The target is a bacterial DUF1064 domain-containing protein.

Target sequence: MKTPLRPRHKFHAKPTVNDGIRFASKKEAARYETLKLLQTAGEVLFFLRQTRFHLPGGTSWACDFLVFWADDHVSVEDVKGMRTEAFKRAKKQVEALYPIEIEEL

Starting nanobody, numbered sequentially along its chain: EVQLVESGGGLVQPGGSLTLSCAASGFTFSKFLMAWYRQAPGKKRELVAYITAPGIATYMKSVKGRFTISRDNAKNSVYLQMNSLRAEDTAVYYCAALGRRSPLDYWGQGTLVTVSS

This is the structural model for those sequences.
């Protein structure tokens, strides 16, 4: 099951809090672990998972990570193994409407 | 292009010491957080220690007081001094540079440390 709103470790270390996160991508899980370390180290202030960007027509797109860095940079990260046509459309819309560039991992 | 090359692993007796080195190339080393991880047989890879770009070191409880991480930005190198080694320190040790804004983490291929009588 997925409860993707919290920093986490692998299932067996903190099973109730962190075991609810399931993704189709090992890259996404690895990025999550790196962001947690960078937050502990003070380079990431905090990050959010599955952050929704609202689009025209009542639709939305969620990035995998929204990261607030200690040097005042904000990154919108999408960790995926494959670019779909739906993703390509969403990226164009988000980047046109918000002052951000989606970082594909 | 990007390379992280570990060296210094080997066989050592309990109570002994080893120094691991990691030579980096192909990226701006001085701006990255550098870390050592290890993976014992049958276990998940675990963090050992890390050192920030300005040089602030942090250690996991299992190694604090026995291991020292350091970096030399002029030589693009990070080191792990391991003292008072125990059998449970046996693992493949990996050097990592953790991705900041281009979210690629860089990893070495690992160096084996075996602590055995």
């Amino acid at each position: 099951m997925k409860t993707p709103l919290r920093p986490r470790h692998k299932f067996h270390a903190k099973p109730t809090v962190n075991d609810g996160i399931r993704f189709a991508s090992k890259k996404e899980a690895a990025r999550y672990e790196t962001l947690k370390l960078l937050q502990t180290a003070g380079e990431v202030l905090f990050f959010l998972r599955q952050t929704r960007f609202h689009l025209p027509g009542g639709t939305s797109w969620a990035c995998d990570f929204l990261v607030f860095w200690a040097d005042d940079h904000v990154s919108v990260e999408d960790v995926k193994g494959m670019r779909t046509e739906a993703f390509k459309r969403a990226k164009k819309q988000v980047e046109a409407l918000y002052p951000i560039e989606i970082e594909e991992l | 292009e990007v390379q992280l090359v570990e060296s210094g692993g080997g066989l050592v007796q309990p109570g002994g010491s080893l120094t691991l080195s990691c030579a980096a190339s192909g990226f701006t080393f001085s701006k990255f957080l550098m870390a050592w991880y290890r993976q014992a047989p049958g276990k998940k890879r675990e963090l050992v220690a890390y050192i920030t770009a300005p040089g602030i070191a942090t250690y996991m409880k299992s190694v604090k007081g026995r291991f020292t991480i350091s970096r030399d930005n002029a030589k693009n190198s990070v080191y792990l001094q391991m003292n008072s080694l125990r059998a449970e320190d046996t693992a493949v040790y990996y050097c990592a540079a953790l991705g900041r804004r281009s979210p690629l983490d860089y990893w070495g291929q690992g160096t084996l440390v075996t602590v055995s009588s």

All structures and binding effects described here are predicted by computation, and none is measured.

Q: What happens when the binder goes from Y to L at position 50, in CDR2?

A: The modelled interaction gets weaker. Y50 rests against L37 and A41 on a target helix, and with leucine the binder has no reliable predicted placement. Leucine is hydrophobic, but may be too short to cover that patch.

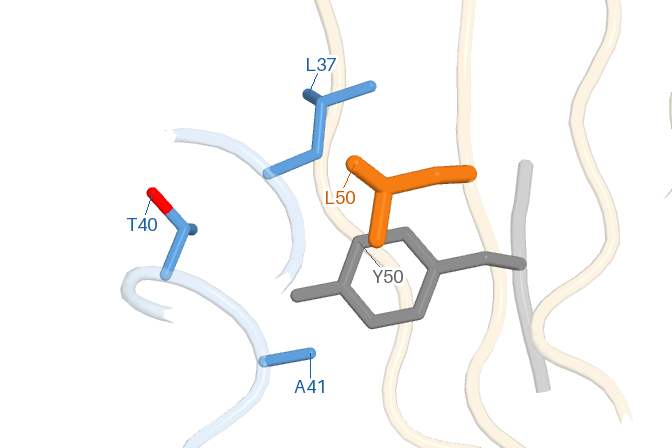
Y to L at position 50, with the old side chain gray, the new one orange, and target L37, T40 and A41 blue. In every panel, a dashed line is a polar contact in that particular model; the text follows the consensus of the predictions, so the two can differ.

Q: How does L to K at position 33, in CDR1, fare?

A: It scores far below the starting design. Binder L33 makes a nonpolar contact with target L38, while the lysine candidate cannot be placed with confidence. Burying a charge against a leucine is probably costly.

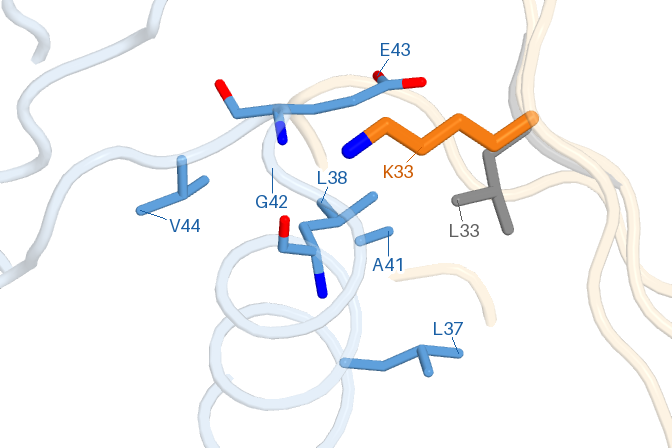
L to K at position 33, overlaid on the earlier pose, with target L37, L38, A41, G42, E43 and V44.

Q: What about L to W at position 98, in CDR3?

A: The calculation disfavors it. L98 sits against target T34 and L37, and tryptophan leaves the binding geometry uncertain. Its large ring may not fit so close to the helix.

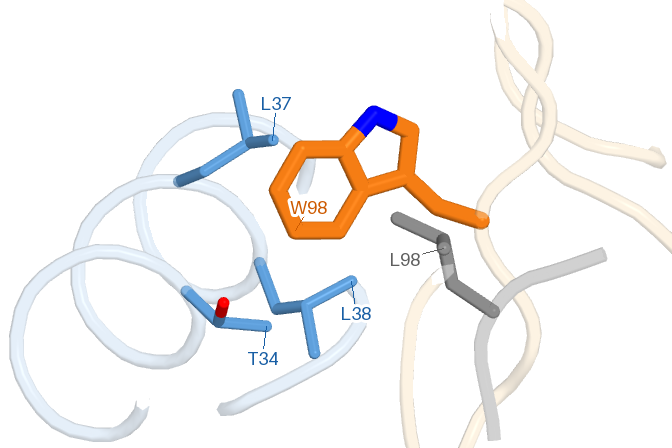
L to W at position 98, beside target T34, L37 and L38.

Q: What comes of Y to D at position 50?

A: This swap is expected to hurt. Tyrosine's contact with target L37 and A41 gives way to an uncertain pose. A short, charged side chain is plausibly a poor partner for these nonpolar residues.

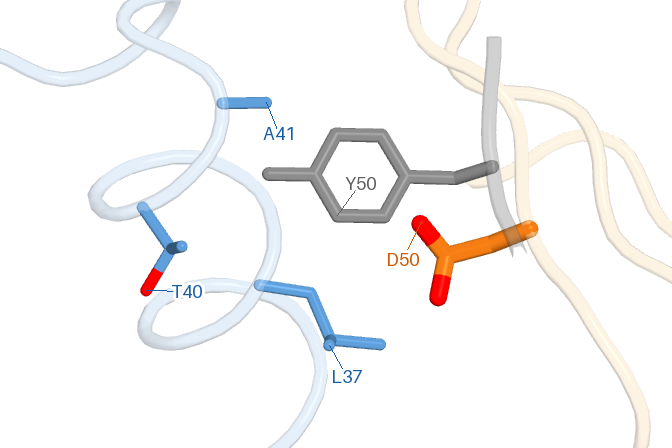
Y to D at position 50, with target L37, T40 and A41.

Q: And G to D at position 99, in CDR3?

A: The candidate scores below the starting design. G99 hydrogen-bonds through its backbone to target R31, and no dependable pose emerges with aspartate. Although an acid could pair with arginine, there may be no room here for a side chain.

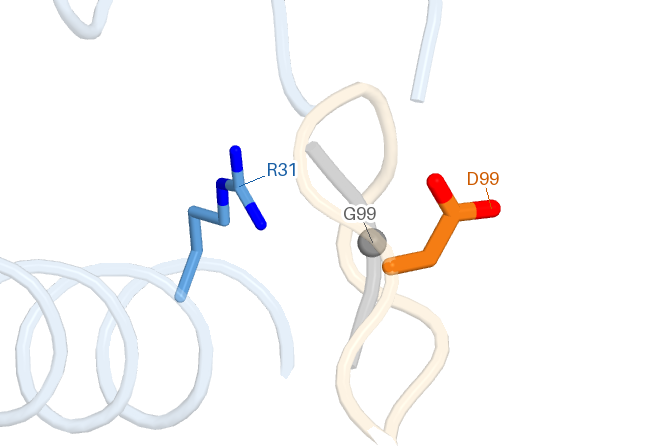
G to D at position 99, near target R31.

Q: What does R to P at position 100, in CDR3, do?

A: The modelled interaction is about unchanged, so R100 stays. Arginine forms salt bridges with target E43 and D71, leans on W69 and makes a backbone hydrogen bond to R31. Proline only grazes E43 and W69, but binder L104 gains contact with target L105, which may offset some of the loss.

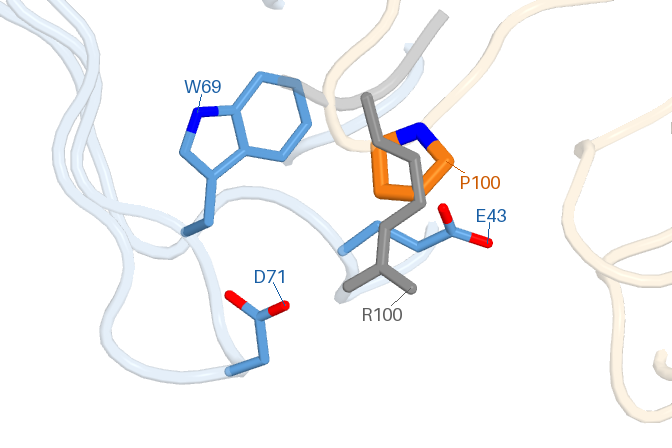
R to P at position 100, with target E43, W69 and D71.

Q: How does R to G at position 101, in CDR3, turn out?

A: It is favored by the calculation, and this candidate becomes the current lead. R101 has a salt bridge to target D71 and lies against H73, whereas glycine just brushes target E103 and L105. These contacts do not explain the gain, though glycine may let the loop adopt a less strained shape.

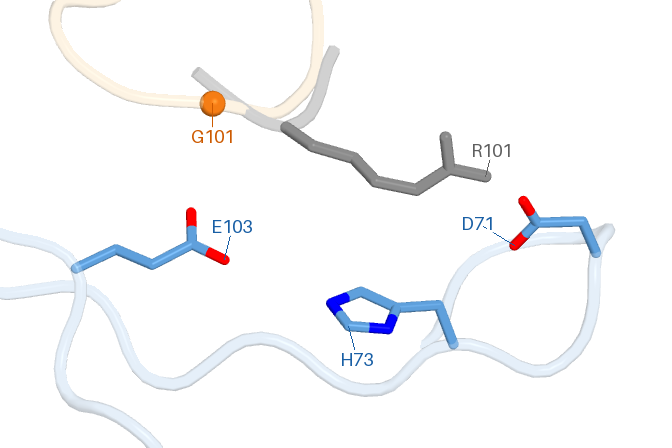
R to G at position 101, with target D71, H73 and E103.

Q: From this current lead, what follows G to T at position 101?

A: The modelled interaction weakens. Glycine's light touch on target E103 and L105 disappears, and threonine finds no lasting contact. Its branched side chain may restrict the loop.

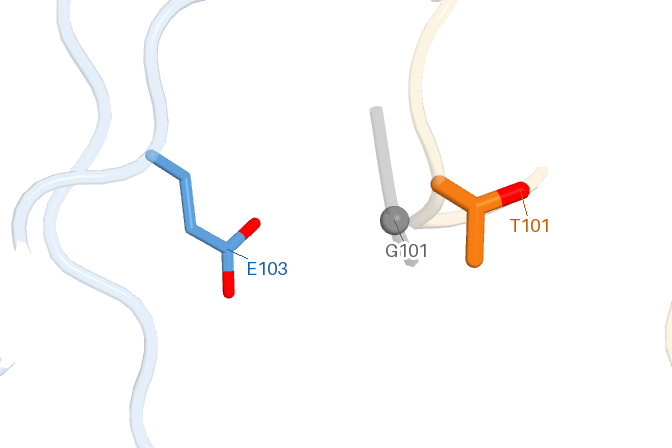
G to T at position 101, near target E103.

Q: What about G to A at position 101?

A: This is computed to be unfavorable. Alanine keeps no consistent contact where glycine skims target E103 and L105. That even a methyl group carries a cost suggests tight space or a backbone shape suited to glycine.

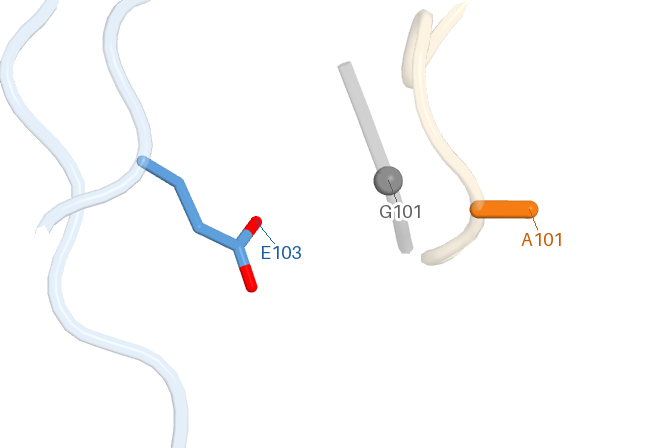
G to A at position 101, near target E103.

Q: How does D to E at position 105, in the binder's CDR3, compare?

A: It scores below the current lead. Both acids touch and hydrogen-bond to target T34, but only aspartate also forms a salt bridge with target R31. The extra methylene probably moves the charge out of position.

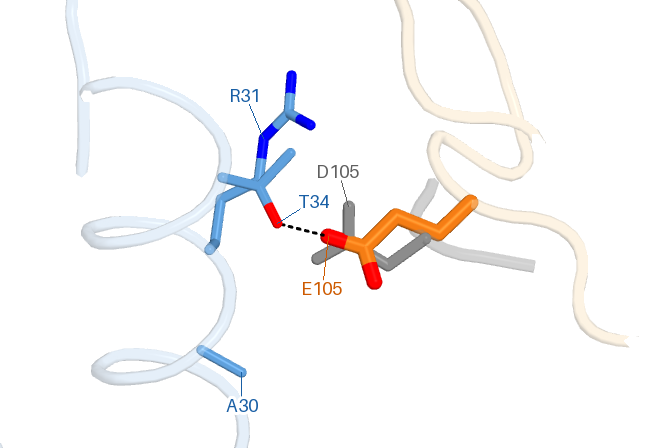
D to E at position 105, with target A30, R31 and T34.

Q: What is the effect of A to T at position 53, in CDR2?

A: The modelled interaction gets stronger, and the swap joins G101 in the current lead. Alanine hardly reaches target E43, while threonine nestles against it and forms hydrogen bonds through both backbone and side chain. A hydroxyl suits a carboxylate, which likely contributes to the gain. Elsewhere, binder L104 picks up contact with target K27.

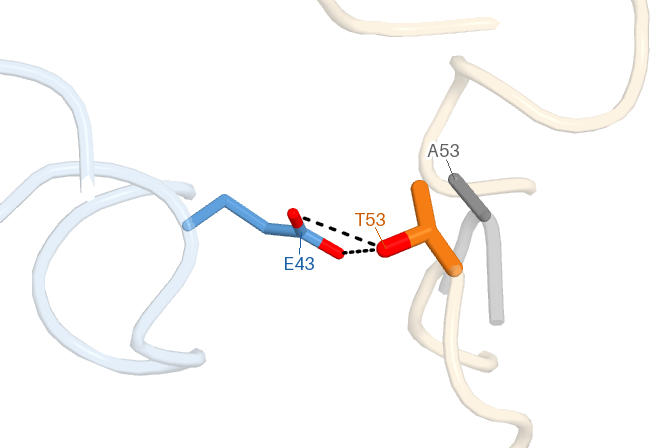
A to T at position 53, beside target E43.

Q: What happens with Y to K at position 50?

A: The calculation strongly disfavors it. With the ring gone from target L37 and A41, the binder has no trustworthy pose. As with aspartate, a charge seems ill suited to this nonpolar patch.

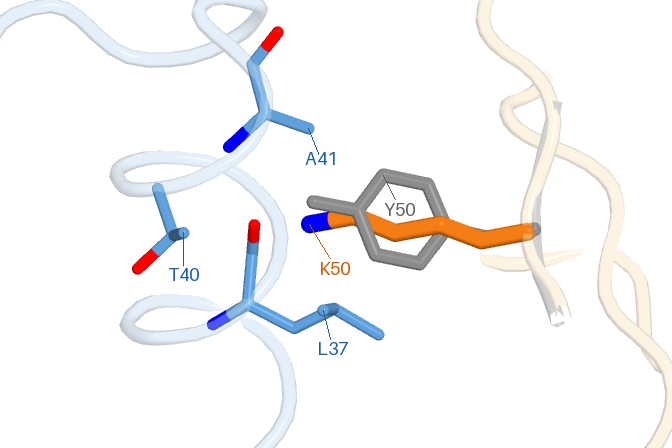
Y to K at position 50, overlaid on the earlier pose, with target L37, T40 and A41.

Q: And G to L at position 101?

A: It is expected to hurt. Glycine lightly touches target E103, and leucine holds no stable contact. Binder S102 gains a hydrogen bond to the backbone of target E104, but this apparently does not make up for losing glycine.

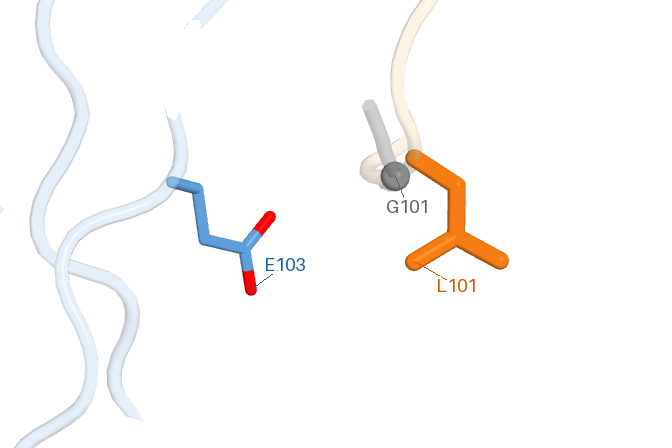
G to L at position 101, near target E103.

Q: How does G to R at position 99 fare?

A: The modelled interaction gets much weaker. In place of glycine's backbone hydrogen bond to target R31, there is only an uncertain pose. Since side chains of either charge are disfavored here, size or backbone shape is a likelier cause than the sign of the charge.

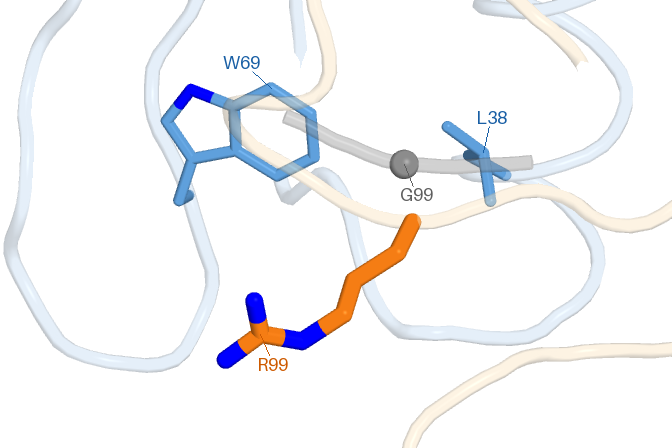
G to R at position 99, with target L38 and W69.

Q: What does S to T at position 102, in CDR3, do?

A: It scores about level with the current lead and is not kept. Serine grazes target L105, threonine grazes E104 as well, and binder L33 gains contact with target E43. This lightly engaged position seems to accept either small hydroxyl side chain.

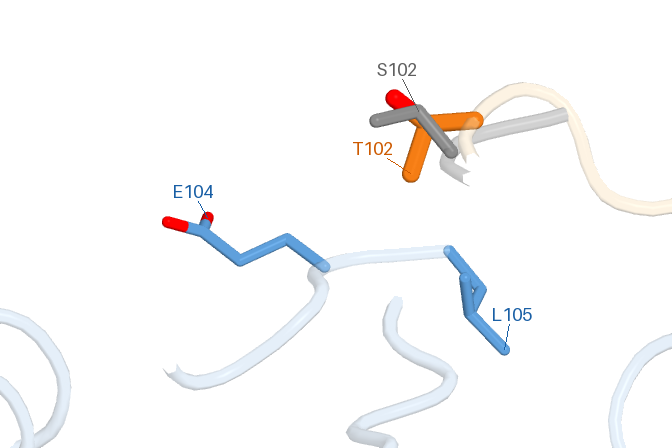
S to T at position 102, with target E104 and L105.

Q: What comes of Y to F at position 50?

A: The swap is computed to be highly unfavorable. Phenylalanine retains the ring that tyrosine lays against target L37 and A41, yet the binder cannot be placed reliably. The hydroxyl therefore appears to matter, although the contacts do not show why.

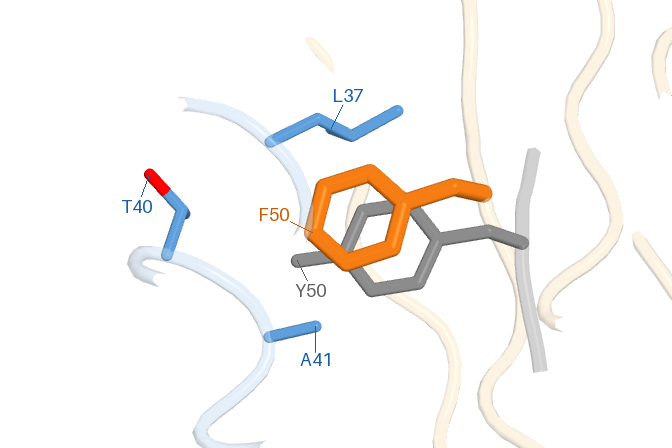
Y to F at position 50, with target L37, T40 and A41.

Q: How does L to S at position 104, in the binder's CDR3, turn out?

A: It scores far above the current lead and is carried forward with T53 and G101. Leucine lies against target K27, R31, V79 and L105, with a backbone hydrogen bond to R31. Serine keeps the L105 contact and bonds to R31 through its side chain.

Meanwhile, binder L33 gains contact with target E43, binder S102 hydrogen-bonds to the backbone of target E104, and binder D105 loses its hydrogen bond and packing with target T34. A small polar residue may suit R31 better and let the loop settle differently.

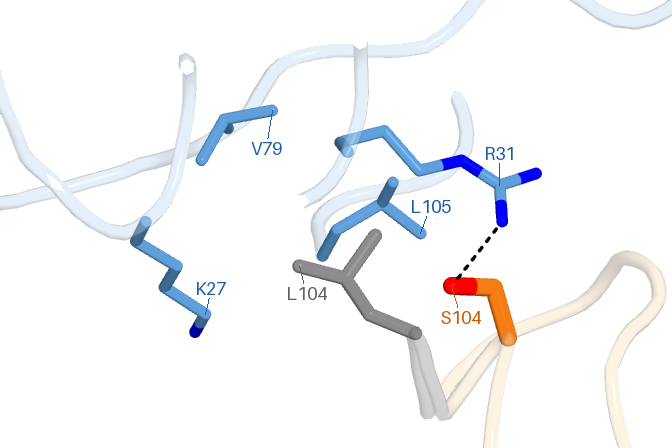
L to S at position 104, with target K27, R31, V79 and L105.

Q: What is the effect of R to Y at position 100?

A: It is expected to hurt badly, so R100 stays. Both residues rest against target W69 and H73, but tyrosine gives up the salt bridge to D71, and binder T52 loses contact with target A41. The salt bridge is probably not the whole explanation, since proline gives it up with little effect in the starting design. A bulky, rigid ring may also shift the binder.

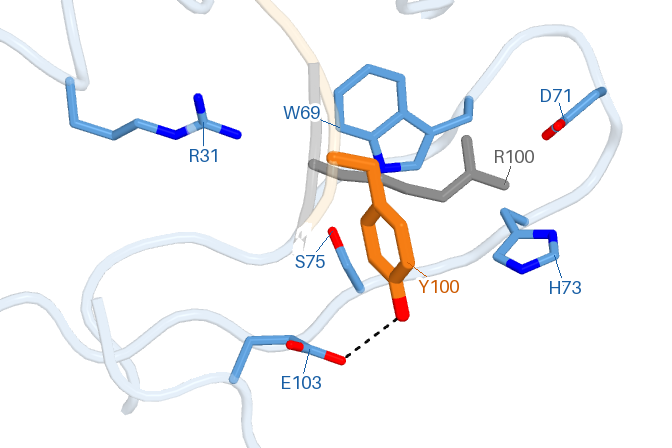
R to Y at position 100, with target R31, W69, D71, H73, S75 and E103.

The best candidate overall combines A to T at position 53, R to G at position 101 and L to S at position 104. It scores far above the starting design, and its interface is predicted with confidence.

Final sequence: EVQLVESGGGLVQPGGSLTLSCAASGFTFSKFLMAWYRQAPGKKRELVAYITTPGIATYMKSVKGRFTISRDNAKNSVYLQMNSLRAEDTAVYYCAALGRGSPSDYWGQGTLVTVSS

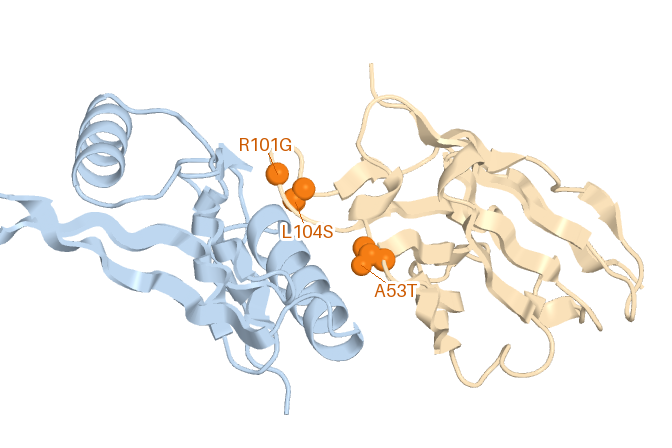
The whole final complex, with the target pale blue, the binder pale orange and the side chains that differ from the start as orange spheres.

The predictions favor a binder that covers the target's helical face at T34, L37, L38 and A41 with uncharged, largely hydrophobic side chains. Binder L33, L47, Y50, T52 and L98 do this work. Position 50 prefers tyrosine to every alternative tried, even phenylalanine. Lysine at 33, either charge at 50 and tryptophan at 98 are best avoided.

Around that patch, the predictions favor small hydrogen-bonding side chains: threonine at binder position 53 for target E43, and serine rather than leucine at 104 for target R31. Binder S102 reaches the backbone of target E104, and threonine is tolerated at 102 in an earlier lead. Aspartate is preferred to glutamate at binder position 105, though that comparison comes before the swap at 104 rearranges its contacts.

Within CDR3, the predictions also favor glycine at 99 and 101, where the backbone hydrogen-bonds to target R31 and E103, respectively, and every side chain tried scores lower. Between them, arginine at 100 suits target W69, D71 and H73, while tyrosine is one to avoid. In this loop, a small residue that fits is often expected to help more than a larger one that touches more of the target.